Scientist: This site on pyridoxamine 5'-phosphate oxidase from Anaerosporobacter mixes nonpolar side chains with charged and polar ones. A binder has to cover the first kind while compensating the others for any water it displaces. Our candidate is a 64-residue minibinder.

Target: MGQNCERTLTPDEIIWVLDRTNICRLGVAEDNQPFVLPMFYTYCANPDQITFRLLSRTNGLKMRCISVNGLVCIEVDIPVNGGFASVIGFGNAIIRCIGVDDCYNRRDEIEVCVFDITGRFYPSCL

Starting binder: SREEQIQESYDDLPDMIEYLQEMIDKAKSEGKTEEAEKLQSNKEELIAIMEAAIKELEEIKAAS

The two are predicted to dock like this:
């Protein structure tokens, strides 16, 4: 990824970026008001589908947003040699209960099925 | 308000940091040193984000 020119990432480079971190930014909206939240993610990829899984508390603004409008955006970026790489995905989100931990605390996740994903490399200026 | 937007954007950070610590401890107990190091780095990044948000909230309150 250490290039001197801005460019579009290949599909393999998008996966490489997603493997380098577990931190993303989730974009949600309520009545046309956007919110951007840092989230912990994992993901899986099949030939036809990338799905993000975001750790979330059971309640809150993002859960309320997603319950009404499941259209969301996810951004992941990392520093690379000569600049940074950024991946932006658009998808449909649903809320899933993922079970109870060893202390019987409920944990939820937001599952995002991606329908459009792109990546860009941006060089550092100077 | 700007205060409310900051608060709502970062509500989950304490819970995410706690969960990451549980994952770090599990990875260490299973001998997965590289996984534990990656998770530790992710946790430190979230802590830095949370500290910056707290500082911004304090600056907003001081300016009012």
């Amino acid at each position: 990824m250490g290039q001197n020119c801005e460019r579009t990432l290949t599909p393999d480079e998008i996966i490489w970026v997603l493997d380098r971190t577990n931190i993303c930014r989730l974009g949600v909206a309520e009545d046309n008001q956007p919110f951007v939240l840092p989230m912990f993610y994992t993901y899986c990829a099949n030939p036809d589908q990338i799905t993000f899984r975001l750790l979330s508390r059971t309640n809150g603004l993002k859960m309320r947003c997603i319950s009404v409008n499941g259209l969301v955006c996810i951004e992941v970026d990392i520093p690379v040699n000569g600049g940074f790489a950024s991946v932006i995905g658009f998808g449909n989100a649903i809320i899933r209960c993922i079970g109870v931990d060893d202390c019987y605390n409920r944990r939820d996740e937001i599952e995002v099925c991606v329908f459009d994903i792109t990546g860009r490399f941006y060089p550092s200026c100077l | 308000s700007r205060e409310e937007q900051i608060q709502e954007s970062y509500d989950d950070l304490p819970d995410m940091i706690e969960y990451l610590q549980e994952m770090i401890d599990k990875a260490k107990s299973e001998g997965k040193t590289e996984e534990a190091e990656k998770l530790q780095s992710n946790k430190e990044e979230l802590i830095a984000i949370m500290e910056a948000a707290i500082k911004e909230l304090e600056e907003i309150k001081a300016a009012s």

Colleague: All structures and binding effects we discuss are computed predictions, not experimental measurements.

Scientist: In the first round, do the binder changes D12Y, L20N and N42L improve or spoil binding?

Colleague: They are predicted to spoil it badly. In the parent sequence, our best design so far, D12 forms salt bridges with target R57 and K62, L20 rests against target F40, and N42 hydrogen-bonds to target N22. The variant has no reliable placement, so lost charge pairing is only a possible cause.

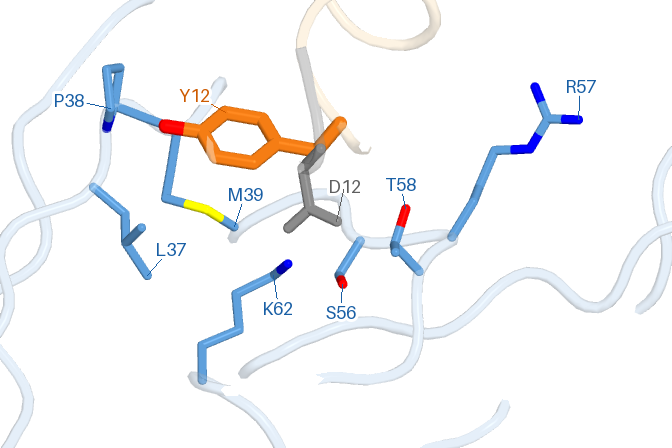
D12Y near target R57 and K62, with the old side chain gray, the new one orange and target residues blue. The close-ups each come from a single predicted structure, whose polar contacts are dashed; some don't hold up in repeat predictions, and the text doesn't count them.

Scientist: Rank D12A, Y19E and K38H against the parent sequence. Which binds more strongly?

Colleague: The parent sequence, by a wide predicted margin. The variant cannot be placed confidently. It gives up D12's charge, Y19's ring against target L55 and R107, and the lysine that bonds to target D19's backbone. Any of these could matter.

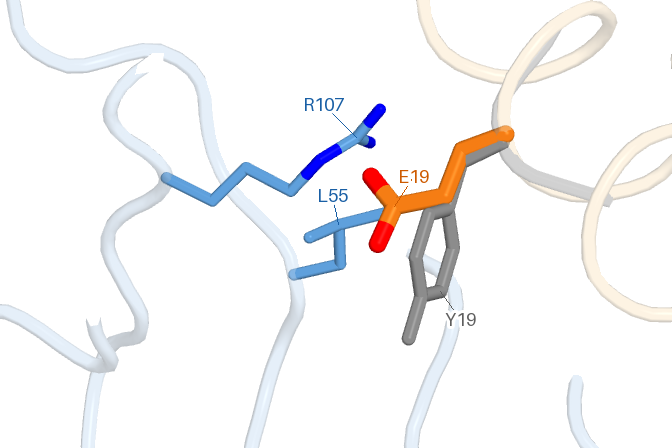
Y19E laid onto the earlier pose, beside target L55 and R107.

Scientist: What would you expect S9V, Y10M and M16V to do to binding strength?

Colleague: Probably nothing, by prediction, so the parent sequence stays. V9 sits more firmly on target P38, position 16 trades target M39 for F40, and position 10 stays out of contact. Salt bridges to target R57 shift from binder D12 and D15 to E8 and D11, so gains may offset losses.

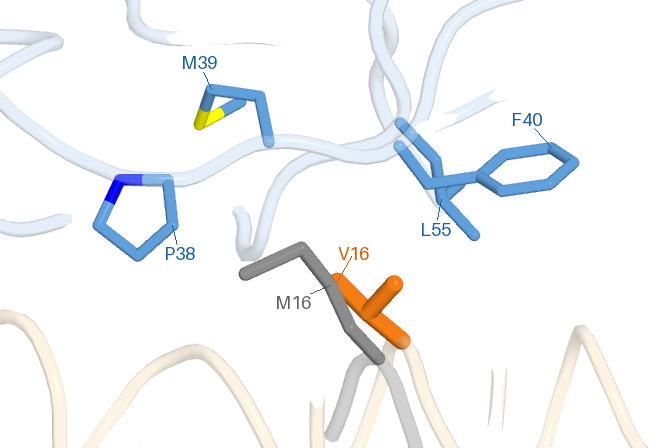
M16V among target P38, M39, F40 and L55.

Scientist: What's the likely effect of L13R, Y19E and N42F?

Colleague: A large predicted loss in binding, with no dependable pose. L13R puts a charge where leucine grazes target P38, Y19E removes the ring beside target L55, and phenylalanine cannot reproduce N42's side-chain hydrogen bonding near target N22.

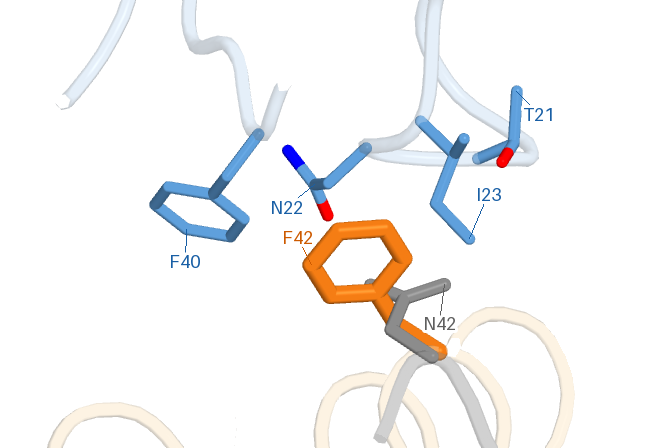
N42F beside target T21, N22 and I23.

Scientist: Classify S1G, Q5M and E8D for affinity: enhancing, neutral or detrimental?

Colleague: Enhancing, as modelled, and this becomes the parent sequence. Q5 has no steady partner, whereas M5 nestles against target F35, V36, L37 and L61. E8 just leans on target L61, but the shorter D8 hydrogen-bonds to the backbone of target L61 and K62 and pairs with K62's charge. Backbone amides at the start of a helix generally welcome a carboxylate. G1 only brushes target F35, so I suspect the other two changes, though neither is isolated.

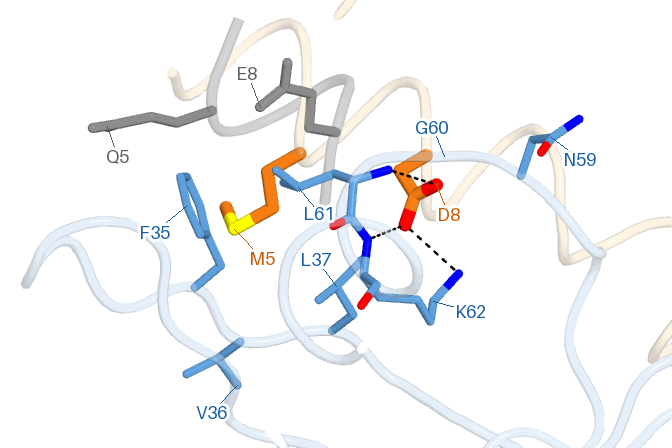
E8D and Q5M against target F35, V36, L37, L61 and K62.

Scientist: Would D8Q, E18N and M23F hurt how the binder sticks?

Colleague: Yes, they are predicted to hurt. Neutral Q8 still touches target L61 but loses the backbone hydrogen bonds and salt bridge. That may outweigh F23 reaching target L55 as well as F40. Position 18 has no lasting contact either way.

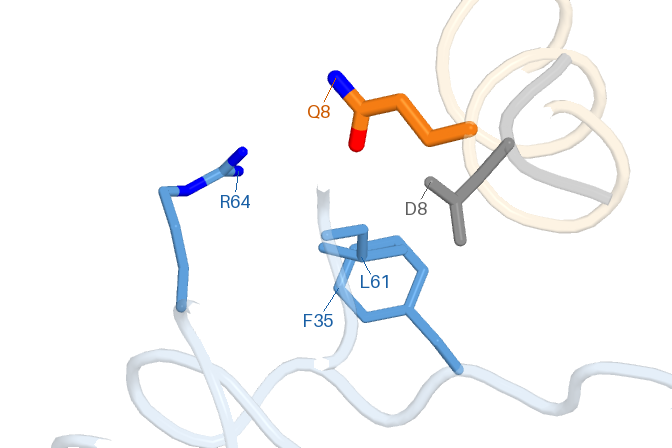
D8Q near target F35, L61 and R64, with the old binder laid onto the new pose.

Scientist: Do E4L, Y19W and L39V tend to improve binding or spoil it?

Colleague: They tend to spoil it in the prediction. L4 forfeits the salt bridge to target R64. W19 leaves target F40 and reaches S56, R107 and D108, while binder V39 meets F40. Binder M5 also loses target L37 and L61, so the new contacts may not repay a loosened start to the first helix.

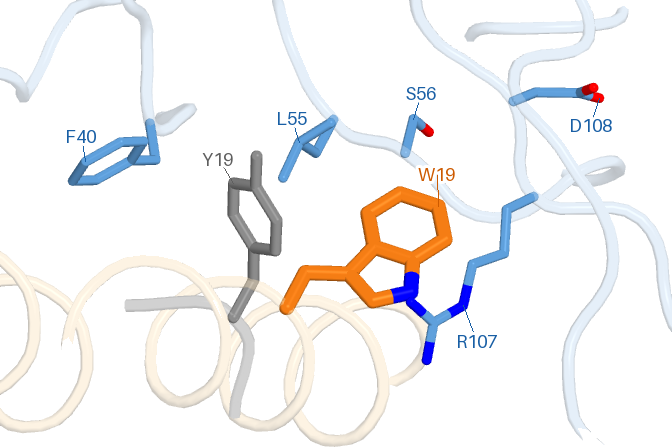
Y19W among target F40, L55, S56, R107 and D108.

Scientist: Which binds more strongly, the parent sequence or a variant with E4Q, M5A and L46I?

Colleague: The parent sequence is predicted to be far stronger, and the variant's placement is uncertain. Q4 lacks the charge for target R64, and alanine seems too short to span target F35, V36, L37 and L61. L46I also reshapes a contact with target I23.

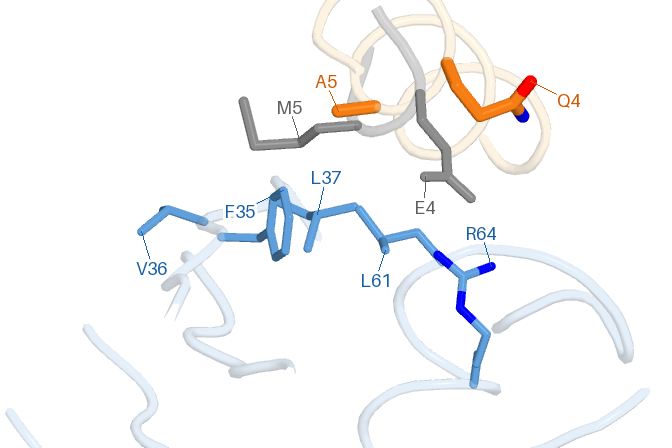
M5A and E4Q beside target F35, L37, L61 and R64.

Scientist: What do you expect from D8L, D15G and E18Y?

Colleague: I expect much weaker binding, and no convincing pose emerges. Leucine cannot make D8's polar bonds to target L61 and K62. Binder D15 and E18 have little or no target contact, though glycine at 15 could destabilize the helix.

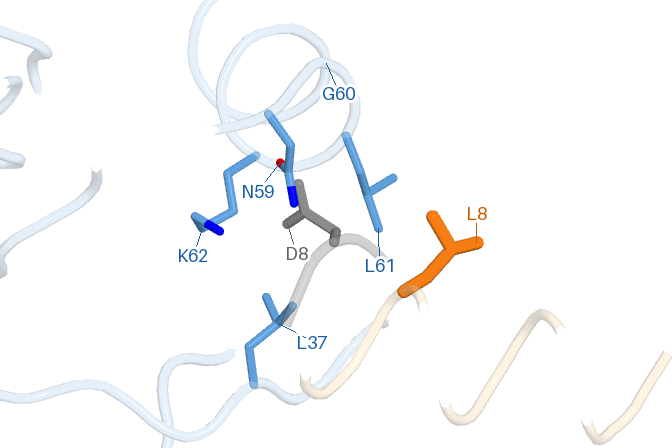
D8L near target G60, L61 and K62.

Scientist: What's the likely effect of G1A, D11H and E45A?

Colleague: Likely a large loss in computed binding, without a trustworthy pose. G1 and D11 merely skim target F35 and R57, respectively, and E45 lies against target I23. These modest contacts do not explain so large a drop.

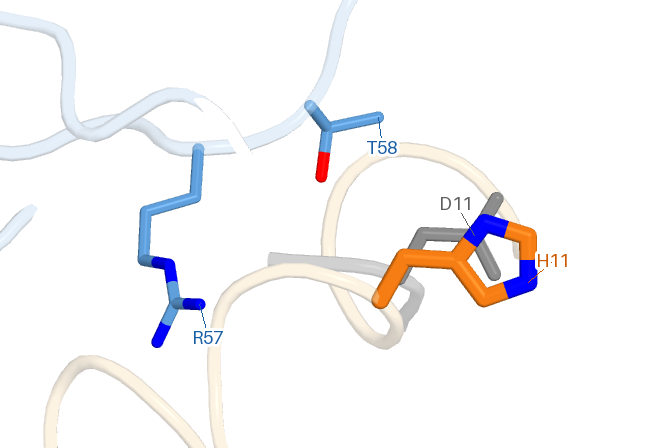
D11H beside target R57 and T58.

Scientist: Are D8F, D11E and L20T enhancing, neutral or detrimental?

Colleague: Strongly detrimental to predicted affinity, with no settled binding position. F8 puts a bulky ring where aspartate bonds to the target backbone. T20 brings a polar, less helix-friendly residue to the spot facing target F40. Both seem likelier causes than the conservative D11E.

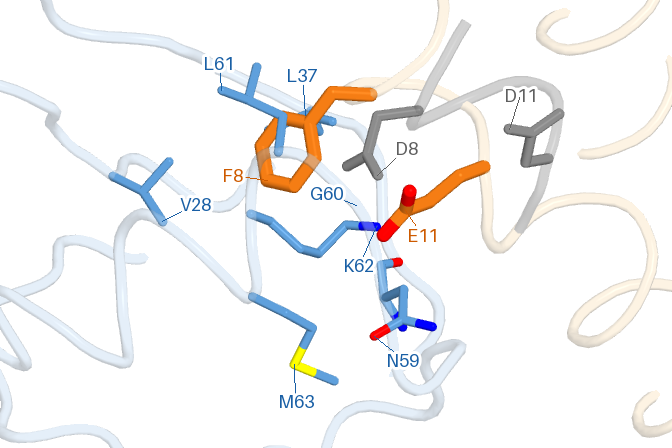
D8F and D11E laid onto the earlier pose, near target L37, G60, L61 and K62.

Scientist: Would Y19Q, L20A and N42S hurt binding?

Colleague: No, they are predicted to help greatly, and all three enter the parent sequence. Q19 keeps target F40 and L55, A20 keeps F40, and S42 bonds to target N22's backbone while still touching I23. Binder M23 now reaches target T42, and binder L46 reaches target F40. Smaller side chains may let both helices settle closer, but no single change can claim the gain.

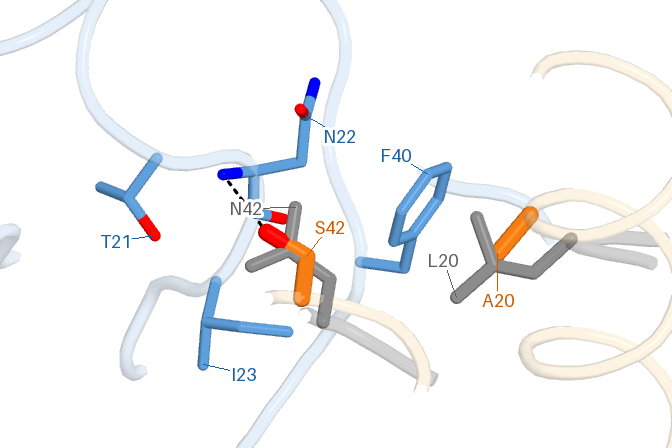
N42S and L20A beside target T21, N22, I23 and F40.

Scientist: Do M16N, A48L and M50L improve or spoil binding?

Colleague: They spoil it, as modelled. N16 keeps target F40 but exchanges packing against target M39 for a hydrogen bond to target L55's backbone. Binder M5 loses target V36, and binder D8 loses its bond to target K62's backbone. Positions 48 and 50 make no steady contact.

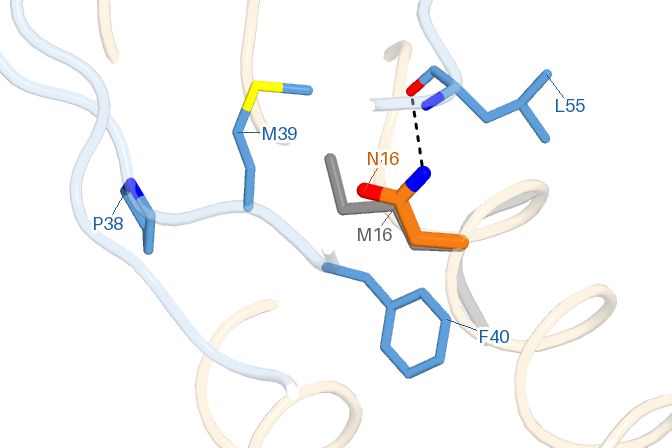
M16N among target M39, F40 and L55.

Scientist: How do M16N, K26Q and K61R rank against the parent sequence?

Colleague: They look equivalent in predicted binding, so the parent sequence stays. N16 makes the same exchange, and binder positions 26 and 61 stay off the target. Asparagine at 16 therefore seems tolerable in some combinations.

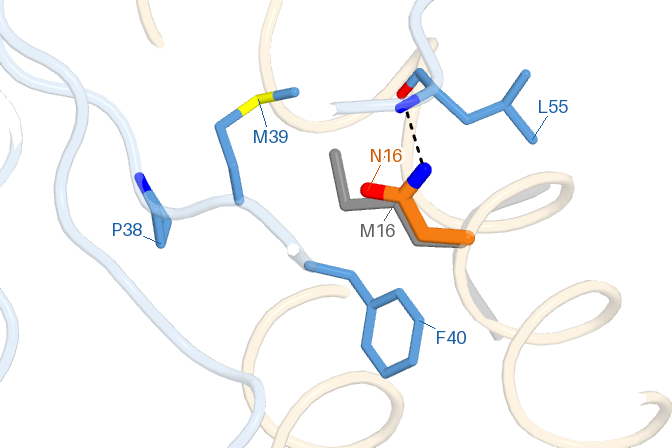
M16N beside target P38, M39, F40 and L55.

Scientist: What would M5Q, D8E and M23A do to binding strength?

Colleague: Weaken it sharply, the prediction says. Q5 keeps target F35 and bonds to V36's backbone, but loses L37 and L61. A23 no longer reaches target F40 or T42. Since E8 retains D8's contacts here, lost methionine packing is the likelier explanation.

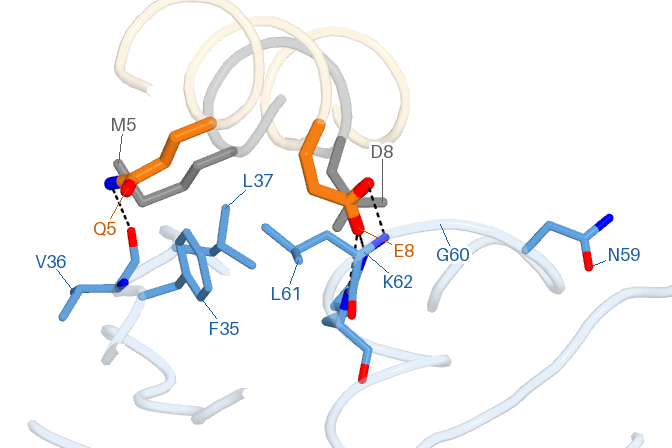
D8E and M5Q near target F35, V36, L37, L61 and K62.

Scientist: What's the likely effect of I6L, M16N and E30D?

Colleague: Likely a loss in modelled binding. N16 bonds to the backbone of target F40 and L55 but leaves M39, while binder positions 6 and 30 have no stable target partner. The contacts do not show why this fares worse than the previous round with M16N.

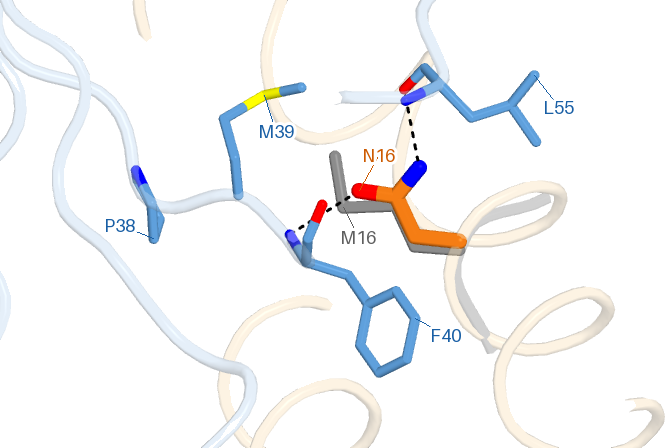
M16N near target M39, F40 and L55.

Scientist: How would you classify Q19M, M23Y and E45W for affinity?

Colleague: Strongly detrimental, by prediction. M19 retains target F40 and L55, but Y23 loses F40 while keeping target T42, and W45 hardly reaches target I23. The larger rings may fit poorly where flexible side chains lie comfortably.

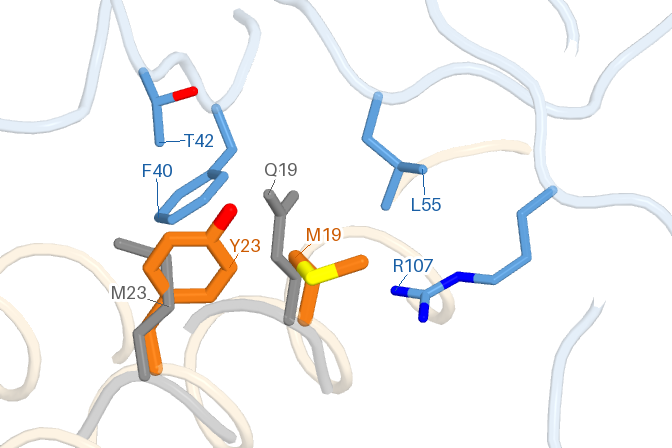
Q19M and M23Y beside target F40, T42 and L55.

Scientist: Would M5E, D15N and E45R hurt how it sticks?

Colleague: Yes, they are predicted to hurt badly. E5 brings charge to a nonpolar patch and loses target L37 and L61, despite bonding to V36's backbone. N15 replaces a salt bridge to target R57 with a hydrogen bond and packing. R45 still touches target I23 but sits near target R25, which may repel it.

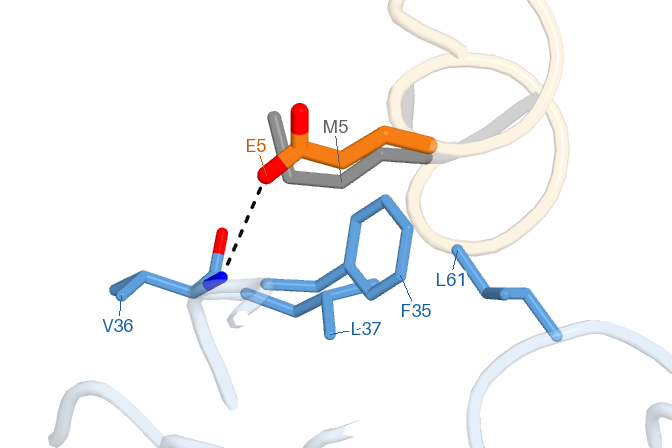
M5E against target F35, V36, L37 and L61.

Scientist: Do E4Q, D11W and S42F improve or spoil binding?

Colleague: They spoil predicted binding severely, leaving no credible pose. Q4 cannot form the salt bridge to target R64, W11 adds bulk near target R57, and F42 may crowd the spot where serine bonds to target N22's backbone.

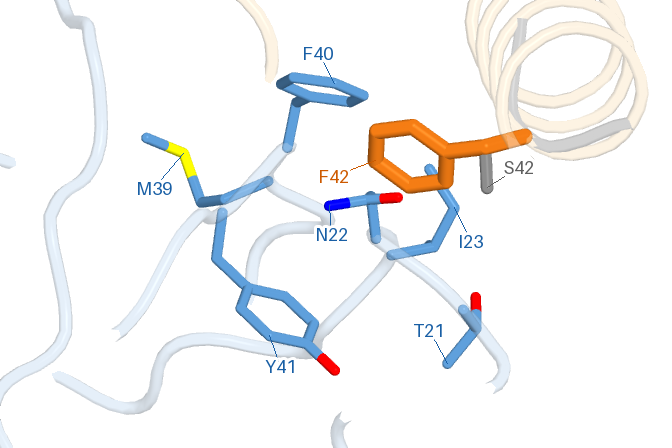
S42F laid onto the earlier pose, near target T21, N22, I23 and F40.

Scientist: Which design is best overall?

Colleague: The one carrying S1G, Q5M, E8D, Y19Q, L20A and N42S. It is predicted to bind far better than the start, with a confidently modelled interface.

Final binder: GREEMIQDSYDDLPDMIEQAQEMIDKAKSEGKTEEAEKLQSSKEELIAIMEAAIKELEEIKAAS

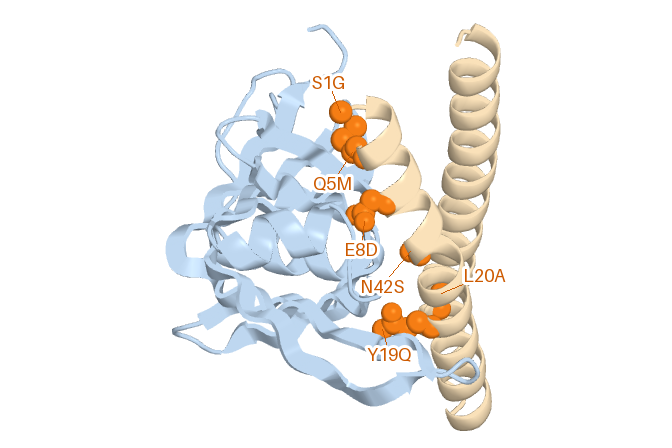
The whole final complex, with the target pale blue, the binder pale orange and side chains that differ from the start as orange spheres.

Scientist: So what does this target want from a binder?

Colleague: The changes come in groups, so each preference is an inference. Early in the binder's first helix, the predictions favor methionine at 5, covering target F35, V36, L37 and L61, and aspartate at 8, meeting the backbone of target L61 and K62. Acidic residues at binder positions 4, 12 and 15 complement target R64, K62 and R57, respectively.

Around target F40, they favor moderate or small binder side chains: glutamine at 19, alanine at 20 and methionine at 23, with methionine at the more tolerant position 16. On the second helix, they favor serine at 42 beside target N22, with binder E45 and L46 against target I23 and binder I49 on target P38.

They disfavor combinations that put short or polar residues at 5, remove the negative charge at 4, 8 or 12, place rings at 23 or 42, or bring a positive charge at 45 close to target R25.